# Fitting a nanobody to the strands and helix of PurS

An exposed protein surface poses an awkward chemical problem. Its charged and polar groups are already well served by water, and a binder has to compensate for the water it displaces. This site on PurS, a subunit of bacterial phosphoribosylformylglycinamidine synthase, mixes such groups with aromatic and aliphatic side chains across its strands and a neighbouring helix.

Target sequence: MAYTAKIKVTLRQSILDVQGKAVEHALLNLGYGSVGSARIGKYIEVSINEDDALAAERICNEICLKLLSNPVMENYSFELEKA

Starting nanobody sequence: EVQLVESGGGLVQPGGSLRLSCAASGFTFSDYRMSWVRQAPGKGLEWIGKINRFDIEALNPSLKSLVTISRDNSKNTLYLQMNSLRAEDTATYYCARGKEYTFTGGDNPLADLDYWGQGTTVTVSS

All structures and binding outcomes here are computed rather than measured. Residues are numbered sequentially along each chain, not by an antibody scheme. Each variant is built on the working design, the best so far, and compared with it.

## 1. Arg33Glu and Asn52Phe

Do Arg33Glu in CDR1 and Asn52Phe in CDR2 strengthen or weaken the complex?

Prediction: They weaken it.

Neither the start nor the variant can be placed reliably on PurS, so no contacts explain the result. The start remains the working design.

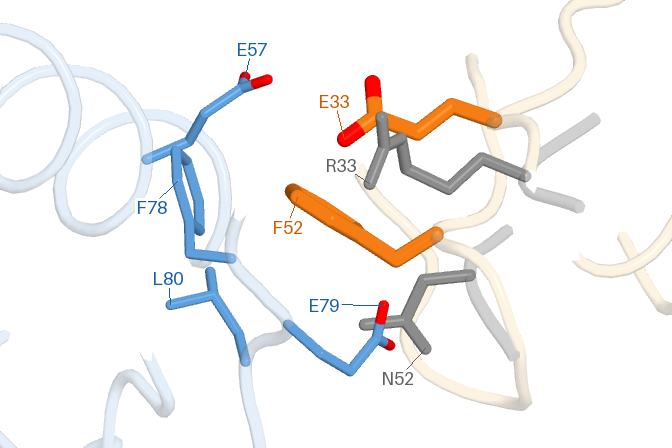
Arg33Glu and Asn52Phe, with old side chains in gray, new ones in orange, and target Glu57, Phe78, Glu79 and Leu80 in blue. Only one of the repeated predictions is pictured each time, with dashes for its possible hydrogen bonds; the text goes by what most predictions agree on, which may be fewer bonds.

## 2. Arg33Tyr and Asn52His

If Arg33Tyr and Asn52His went into the binder, would the complex be more or less stable?

Prediction: Less stable.

The binding geometry is again uncertain, and the effects of the two new rings cannot be separated. The binder keeps Arg33 and Asn52.

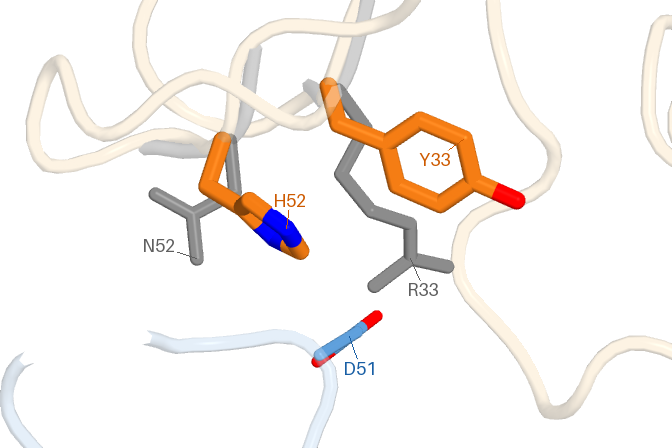
Arg33Tyr and Asn52His in an overlay of the two designs, with target Asp51.

## 3. Glu57His and Thr104Tyr

What do the binder mutations Glu57His in CDR2 and Thr104Tyr in CDR3 do to binding?

Prediction: They leave it about unchanged.

There is still no dependable model of the interface to interpret. Neither mutation is kept.

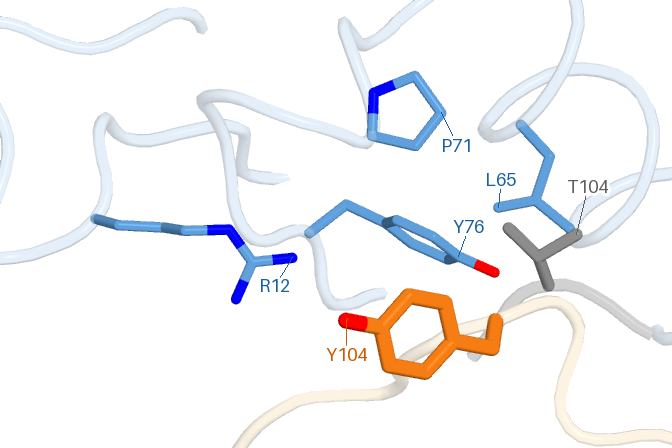
Thr104Tyr with target Arg12, Leu65, Pro71 and Tyr76.

## 4. Thr102Arg

Does Thr102Arg in CDR3 give a stronger binder, a weaker binder or no change?

Prediction: A stronger binder.

The nanobody now takes up a well-defined position on PurS. Its new arginine only grazes target Tyr76, which is too little to explain the gain. Arg102 enters the working design.

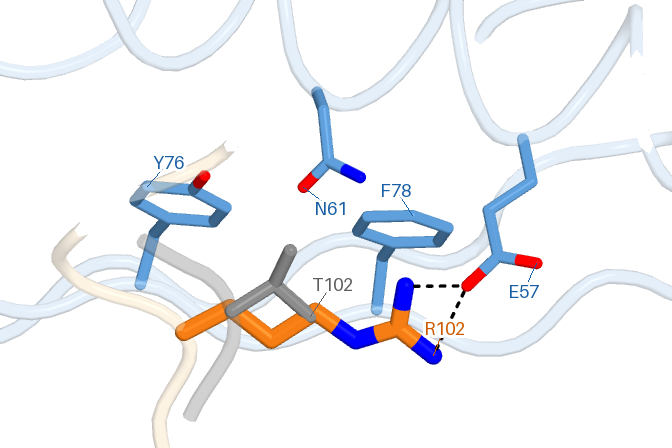
Thr102Arg with target Glu57, Asn61, Tyr76 and Phe78.

## 5. Ile56Lys

How does Ile56Lys in CDR2 affect the thermodynamic favourability of binding?

Prediction: It goes down.

Binder Ile56 rests against target Tyr3, Leu80, Glu81 and Lys82, whereas the variant has no reliable placement. Lysine may be costly to strip of water here, or be repelled by target Lys82. Ile56 stays.

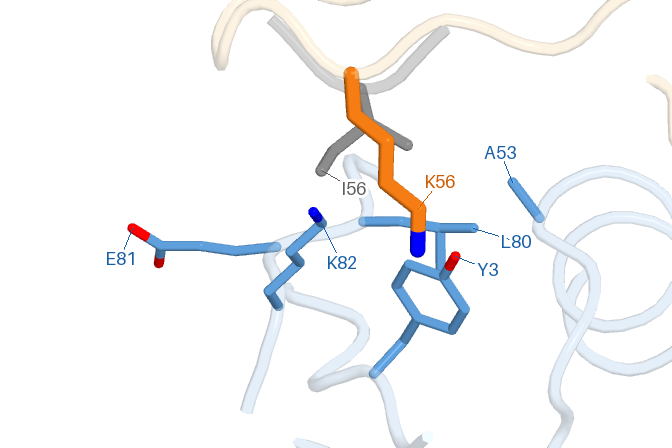
Ile56Lys in an overlay of the two designs, with target Tyr3, Leu80, Glu81 and Lys82.

## 6. Asn52Thr and Tyr101Gln

Do Asn52Thr in CDR2 and Tyr101Gln in CDR3 strengthen or weaken the complex?

Prediction: They weaken it greatly.

Binder Asn52 hydrogen-bonds to target Glu79 and the Leu80 backbone, while binder Tyr101 lies against target Asn75 and Tyr76. The variant's geometry is unresolved. Threonine's shorter reach, the missing ring or both could be responsible, and the pair is dropped.

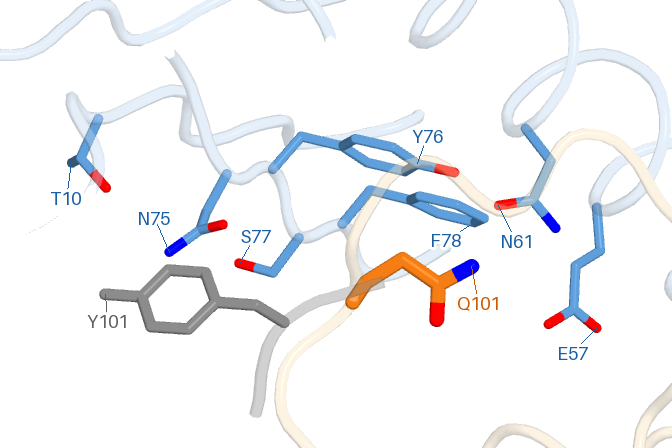
Tyr101Gln in an overlay of the two designs, with target Thr10, Asn75, Tyr76 and Ser77.

## 7. Pro109Tyr

With Pro109Tyr in CDR3, would the complex be more or less stable?

Prediction: More stable.

The proline has no lasting contact with PurS. Tyrosine reaches target Leu54 on the helix and hydrogen-bonds to target Arg58, and the binder's own Ala58 also settles against that leucine. This added hold on the helix plausibly explains the gain. Tyr109 is carried forward.

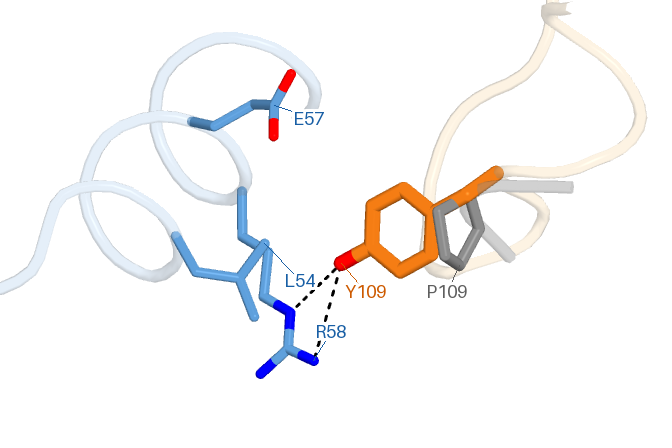
Pro109Tyr with target Leu54, Glu57 and Arg58.

## 8. Phe54Lys and Tyr109Lys

What do Phe54Lys in CDR2 and Tyr109Lys in CDR3 do to binding?

Prediction: They impair it severely.

The binder gives up the Phe54 ring, which covers target Glu79 and Glu81, and the Tyr109 ring at the helix. No trustworthy arrangement emerges, and this variant alone cannot say which loss matters more. Both rings stay.

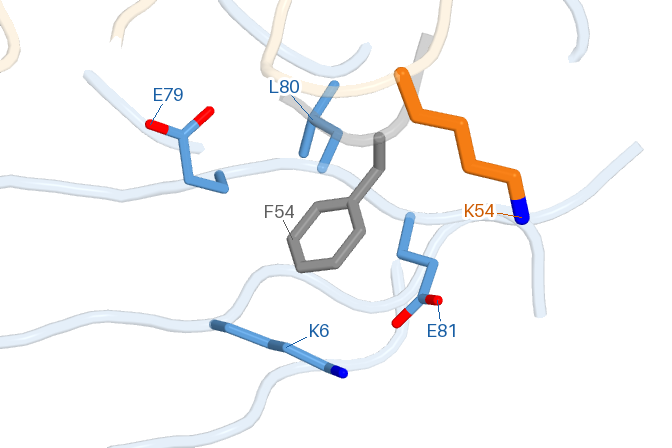
Phe54Lys in an overlay of the two designs, with target Lys6, Glu79, Leu80 and Glu81.

## 9. Ile56Thr and Ala58Phe

Do Ile56Thr and Ala58Phe in CDR2 give a stronger binder, a weaker binder or no change?

Prediction: A stronger binder.

Binder Thr56 still touches target Tyr3, but trades isoleucine's other packing for a hydrogen bond to the target's Leu80 backbone. Binder Phe58 spreads across target Ala53, Leu54, Glu57 and Leu80, where alanine reaches only Leu54. Together these changes appear to outweigh binder Arg102's lost packing against target Tyr76 and Phe78. Both are kept.

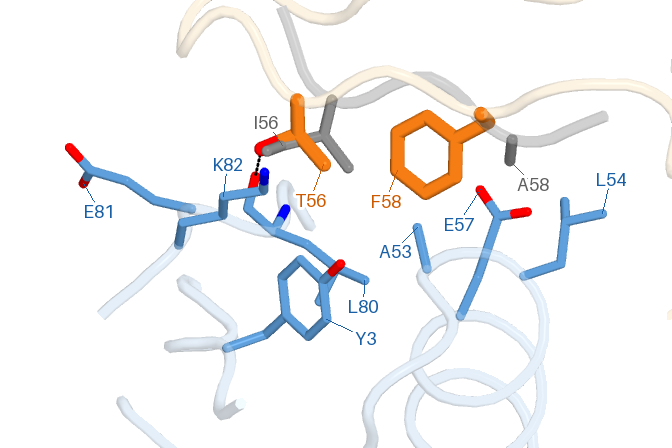
Ile56Thr and Ala58Phe with target Tyr3, Ala53, Leu54, Glu57 and Leu80.

## 10. Phe103Tyr

How does Phe103Tyr in CDR3 affect the favourability of binding?

Prediction: It is essentially unaffected.

The ring's contact shifts from target Tyr76 to target Asn61, apparently an even exchange. The working design retains Phe103.

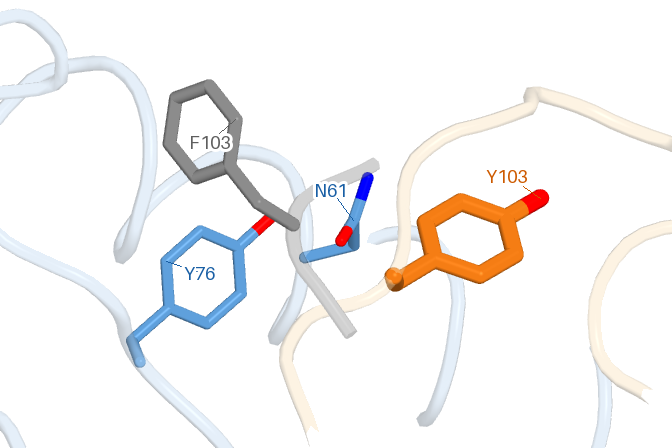
Phe103Tyr in an overlay of the two designs, with target Asn61 and Tyr76.

## 11. Asn52Ile

Does Asn52Ile in CDR2 strengthen or weaken the complex?

Prediction: It weakens it greatly.

Isoleucine is close to asparagine in size, but its side chain cannot hydrogen-bond to target Glu79 or the Leu80 backbone, and the binder's placement becomes uncertain. This single mutation suggests that the amide matters, consistent with the paired variants at this position. Asn52 stays.

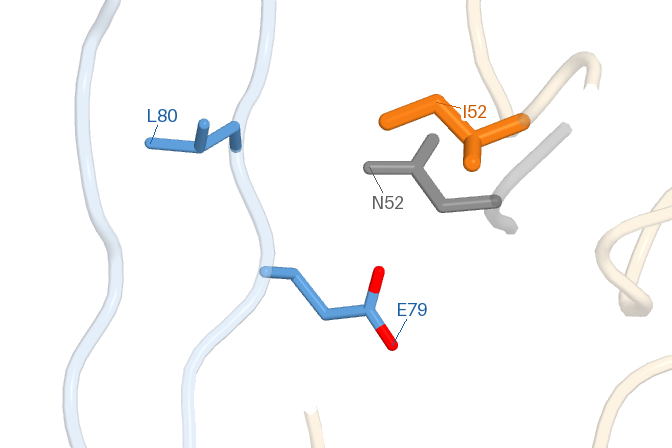
Asn52Ile with target Glu79 and Leu80.

## 12. Arg53Lys and Phe54Gly

If Arg53Lys and Phe54Gly went into CDR2, would the complex be more or less stable?

Prediction: Far less stable.

Binder Arg53 leans on target Glu79 but sits near the like charge of target Lys8. Lysine keeps the Glu79 contact and adds a salt bridge to it. Glycine, however, replaces none of phenylalanine's packing against target Lys6, Glu79 and Glu81.

Elsewhere, binder Arg33 stops packing against target Glu79, and binder Tyr101 gains contact with target Tyr76. The missing ring is the likelier culprit, though it is not isolated here. Neither mutation is kept.

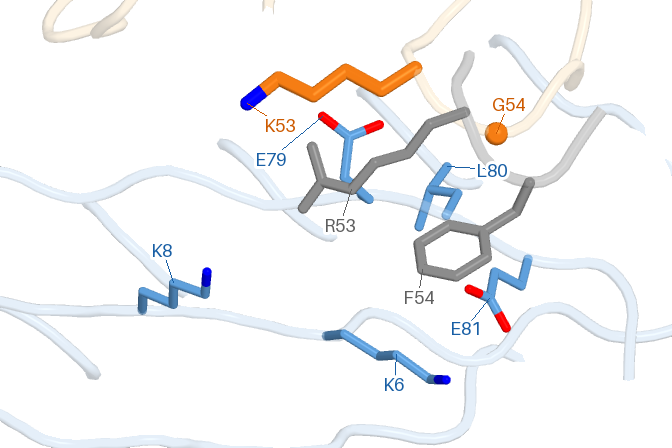
Arg53Lys and Phe54Gly with target Lys6, Lys8, Glu79 and Glu81.

## 13. Glu57Arg and Tyr109Lys

What do the binder mutations Glu57Arg and Tyr109Lys do to binding?

Prediction: They leave it about unchanged.

Either residue at binder position 57 only brushes target Ala53. Lys109 skims target Leu54 and Glu57 in place of tyrosine's firmer contact with Leu54. Unless the arginine compensates, position 109 tolerates lysine, which points to Phe54Lys as the trouble in variant 8. The working design is unchanged.

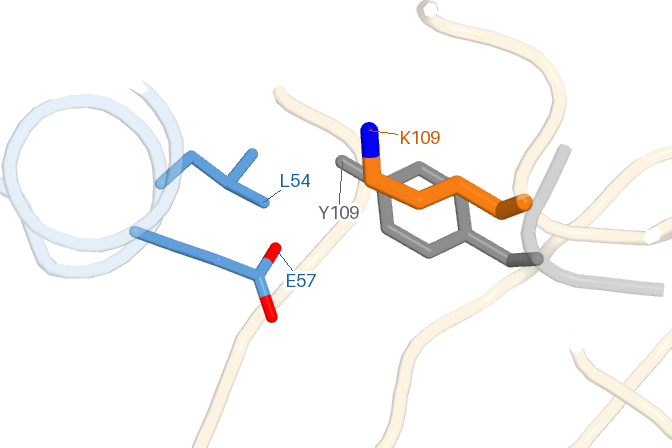
Tyr109Lys with target Leu54 and Glu57.

## 14. Arg53Lys and Phe58Ile

Do Arg53Lys and Phe58Ile in CDR2 give a stronger binder, a weaker binder or no change?

Prediction: A stronger binder.

Binder Lys53 lightly touches target Glu79, without arginine's close approach to target Lys8. Binder Ile58 still covers target Ala53, Leu54 and Glu57, while binder Thr56 takes over the packing against target Leu80. Binder Tyr109 gains a hydrogen bond to target Glu57, and binder Arg33 loses its bond to the target's Phe78 backbone.

Less repulsion, a neater fit at the helix or both may be at work. Both mutations go forward.

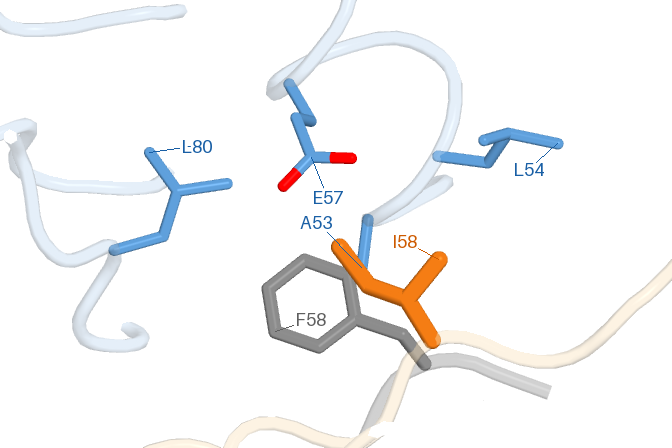
Phe58Ile with target Ala53, Leu54, Glu57 and Leu80.

## 15. Ile58Thr

How does Ile58Thr in CDR2 affect the favourability of binding?

Prediction: It goes down.

Threonine stays against target Leu54 and hydrogen-bonds to target Glu57, but no longer packs against Ala53 or Glu57. Binder Tyr109 loses its own bond to that glutamate, while binder Thr56 regains contact with target Tyr3. The helix seems to prefer broader nonpolar cover, and Ile58 stays.

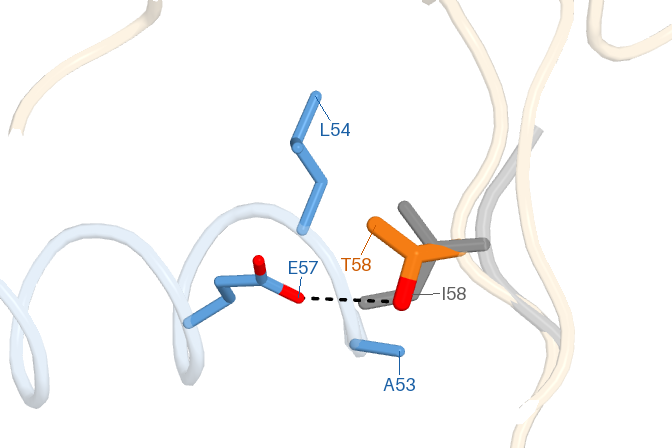
Ile58Thr with target Ala53, Leu54 and Glu57.

## 16. Phe54Lys

Does Phe54Lys on its own strengthen or weaken the complex?

Prediction: It weakens it greatly.

Lysine lies against target Glu81 and forms a salt bridge with it, but lacks the ring's contacts with target Lys6 and Glu79. Binder Asn52 and the Lys53 backbone gain contacts with target Glu79, while binder Arg33 swaps its packing there for a hydrogen bond to the target's Phe78 backbone.

A flat ring across the carbon stems of these charged side chains is probably worth more than a salt bridge competing with water. Phe54 stays.

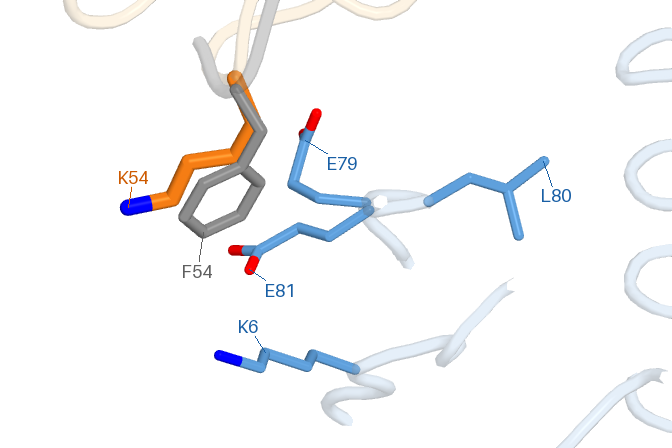
Phe54Lys with target Lys6, Glu79, Leu80 and Glu81.

## 17. Arg102Ile

With Arg102Ile in CDR3, would the complex be more or less stable?

Prediction: More stable.

Arginine's salt bridge to target Glu57 and hydrogen bond to target Asn61 disappear. Isoleucine preserves the backbone-to-backbone hydrogen bond with target Tyr76 and extends the packing from Tyr76 and Phe78 to Ser77. A compact hydrophobic side chain may suit this strand better than flexible arginine or the original, more polar threonine. Ile102 is kept.

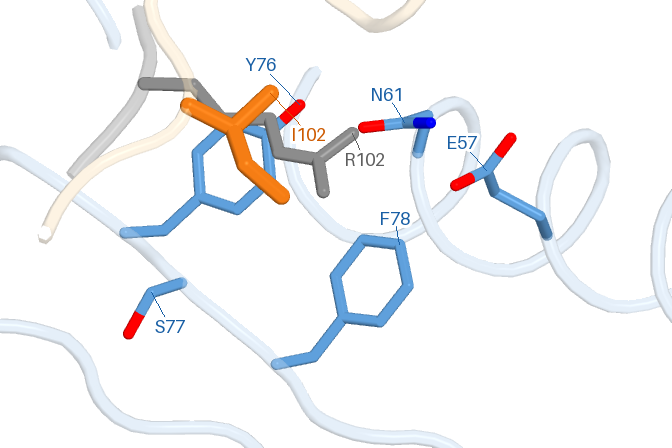
Arg102Ile with target Glu57, Asn61, Tyr76, Ser77 and Phe78.

## 18. Tyr101Arg

What does Tyr101Arg in CDR3 do to binding?

Prediction: It impairs binding.

Tyrosine hydrogen-bonds to target Thr10 and rests on target Asn75 and Tyr76, whereas arginine finds no steady partner. Binder Ile102 loses its backbone bond and packing with target Tyr76, although binder Phe103 gains contact there. Binder Lys53 also stops packing against target Glu79. The tyrosine appears to help hold its loop on the strand, and it stays.

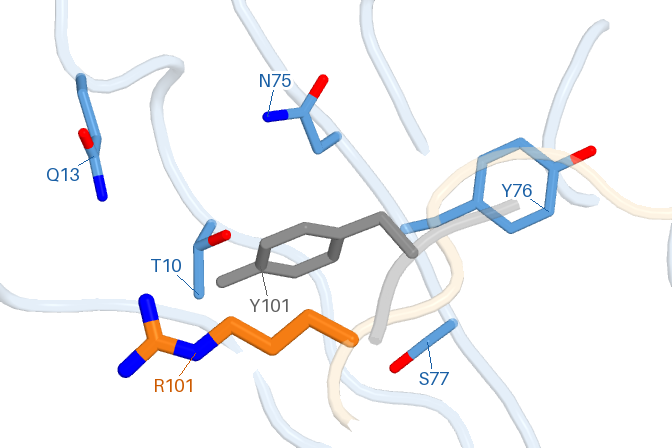
Tyr101Arg with target Thr10, Asn75, Tyr76 and Ser77.

## What PurS wants from a binder

The best design overall is variant 17, which is predicted to bind far better than the start and has a confidently modelled interface. It carries Arg53Lys, Ile56Thr, Ala58Ile, Thr102Ile and Pro109Tyr.

Final sequence: EVQLVESGGGLVQPGGSLRLSCAASGFTFSDYRMSWVRQAPGKGLEWIGKINKFDTEILNPSLKSLVTISRDNSKNTLYLQMNSLRAEDTATYYCARGKEYIFTGGDNYLADLDYWGQGTTVTVSS

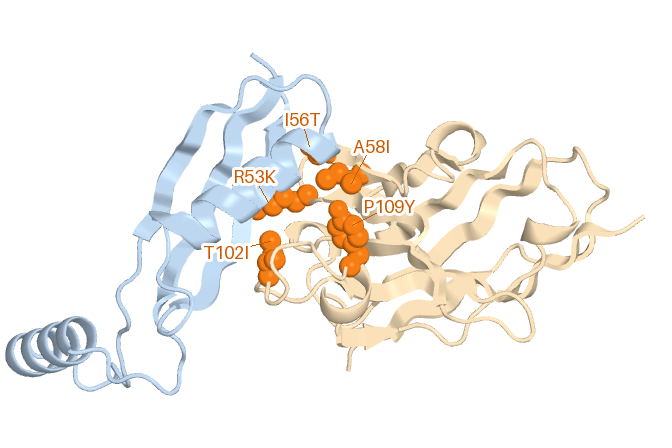
The whole final complex, with PurS in pale blue, the nanobody in pale orange and side chains that differ from the start as orange spheres.

The predictions favour a binder that grips the target strand from Asn75 to Glu81 with both CDR2 and CDR3. In CDR2, that means the hydrogen-bonding amide of Asn52 and the aromatic ring of Phe54, where single replacements cause large predicted losses. In CDR3, it means tyrosine at 101 and a branched hydrophobic residue at 102, whose backbone pairs with the strand.

At the target helix, the predictions favour nonpolar isoleucine over threonine at binder position 58, and tyrosine over proline at 109, though lysine may also serve there. Binder Lys53 and Thr56 belong to favourable pairs, so their individual value is unknown. Modelled salt bridges complete the interface, joining binder Arg33, Lys50 and framework Lys64 to target Glu79, Glu57 and Asp52, respectively.

Although the site is rich in acidic residues, the predictions argue against simply adding positive charge. They disfavour lysine at binder positions 54 and 56 and arginine at 101, and they prefer isoleucine to arginine at 102. At these positions, they favour uncharged side chains that fit closely against the target.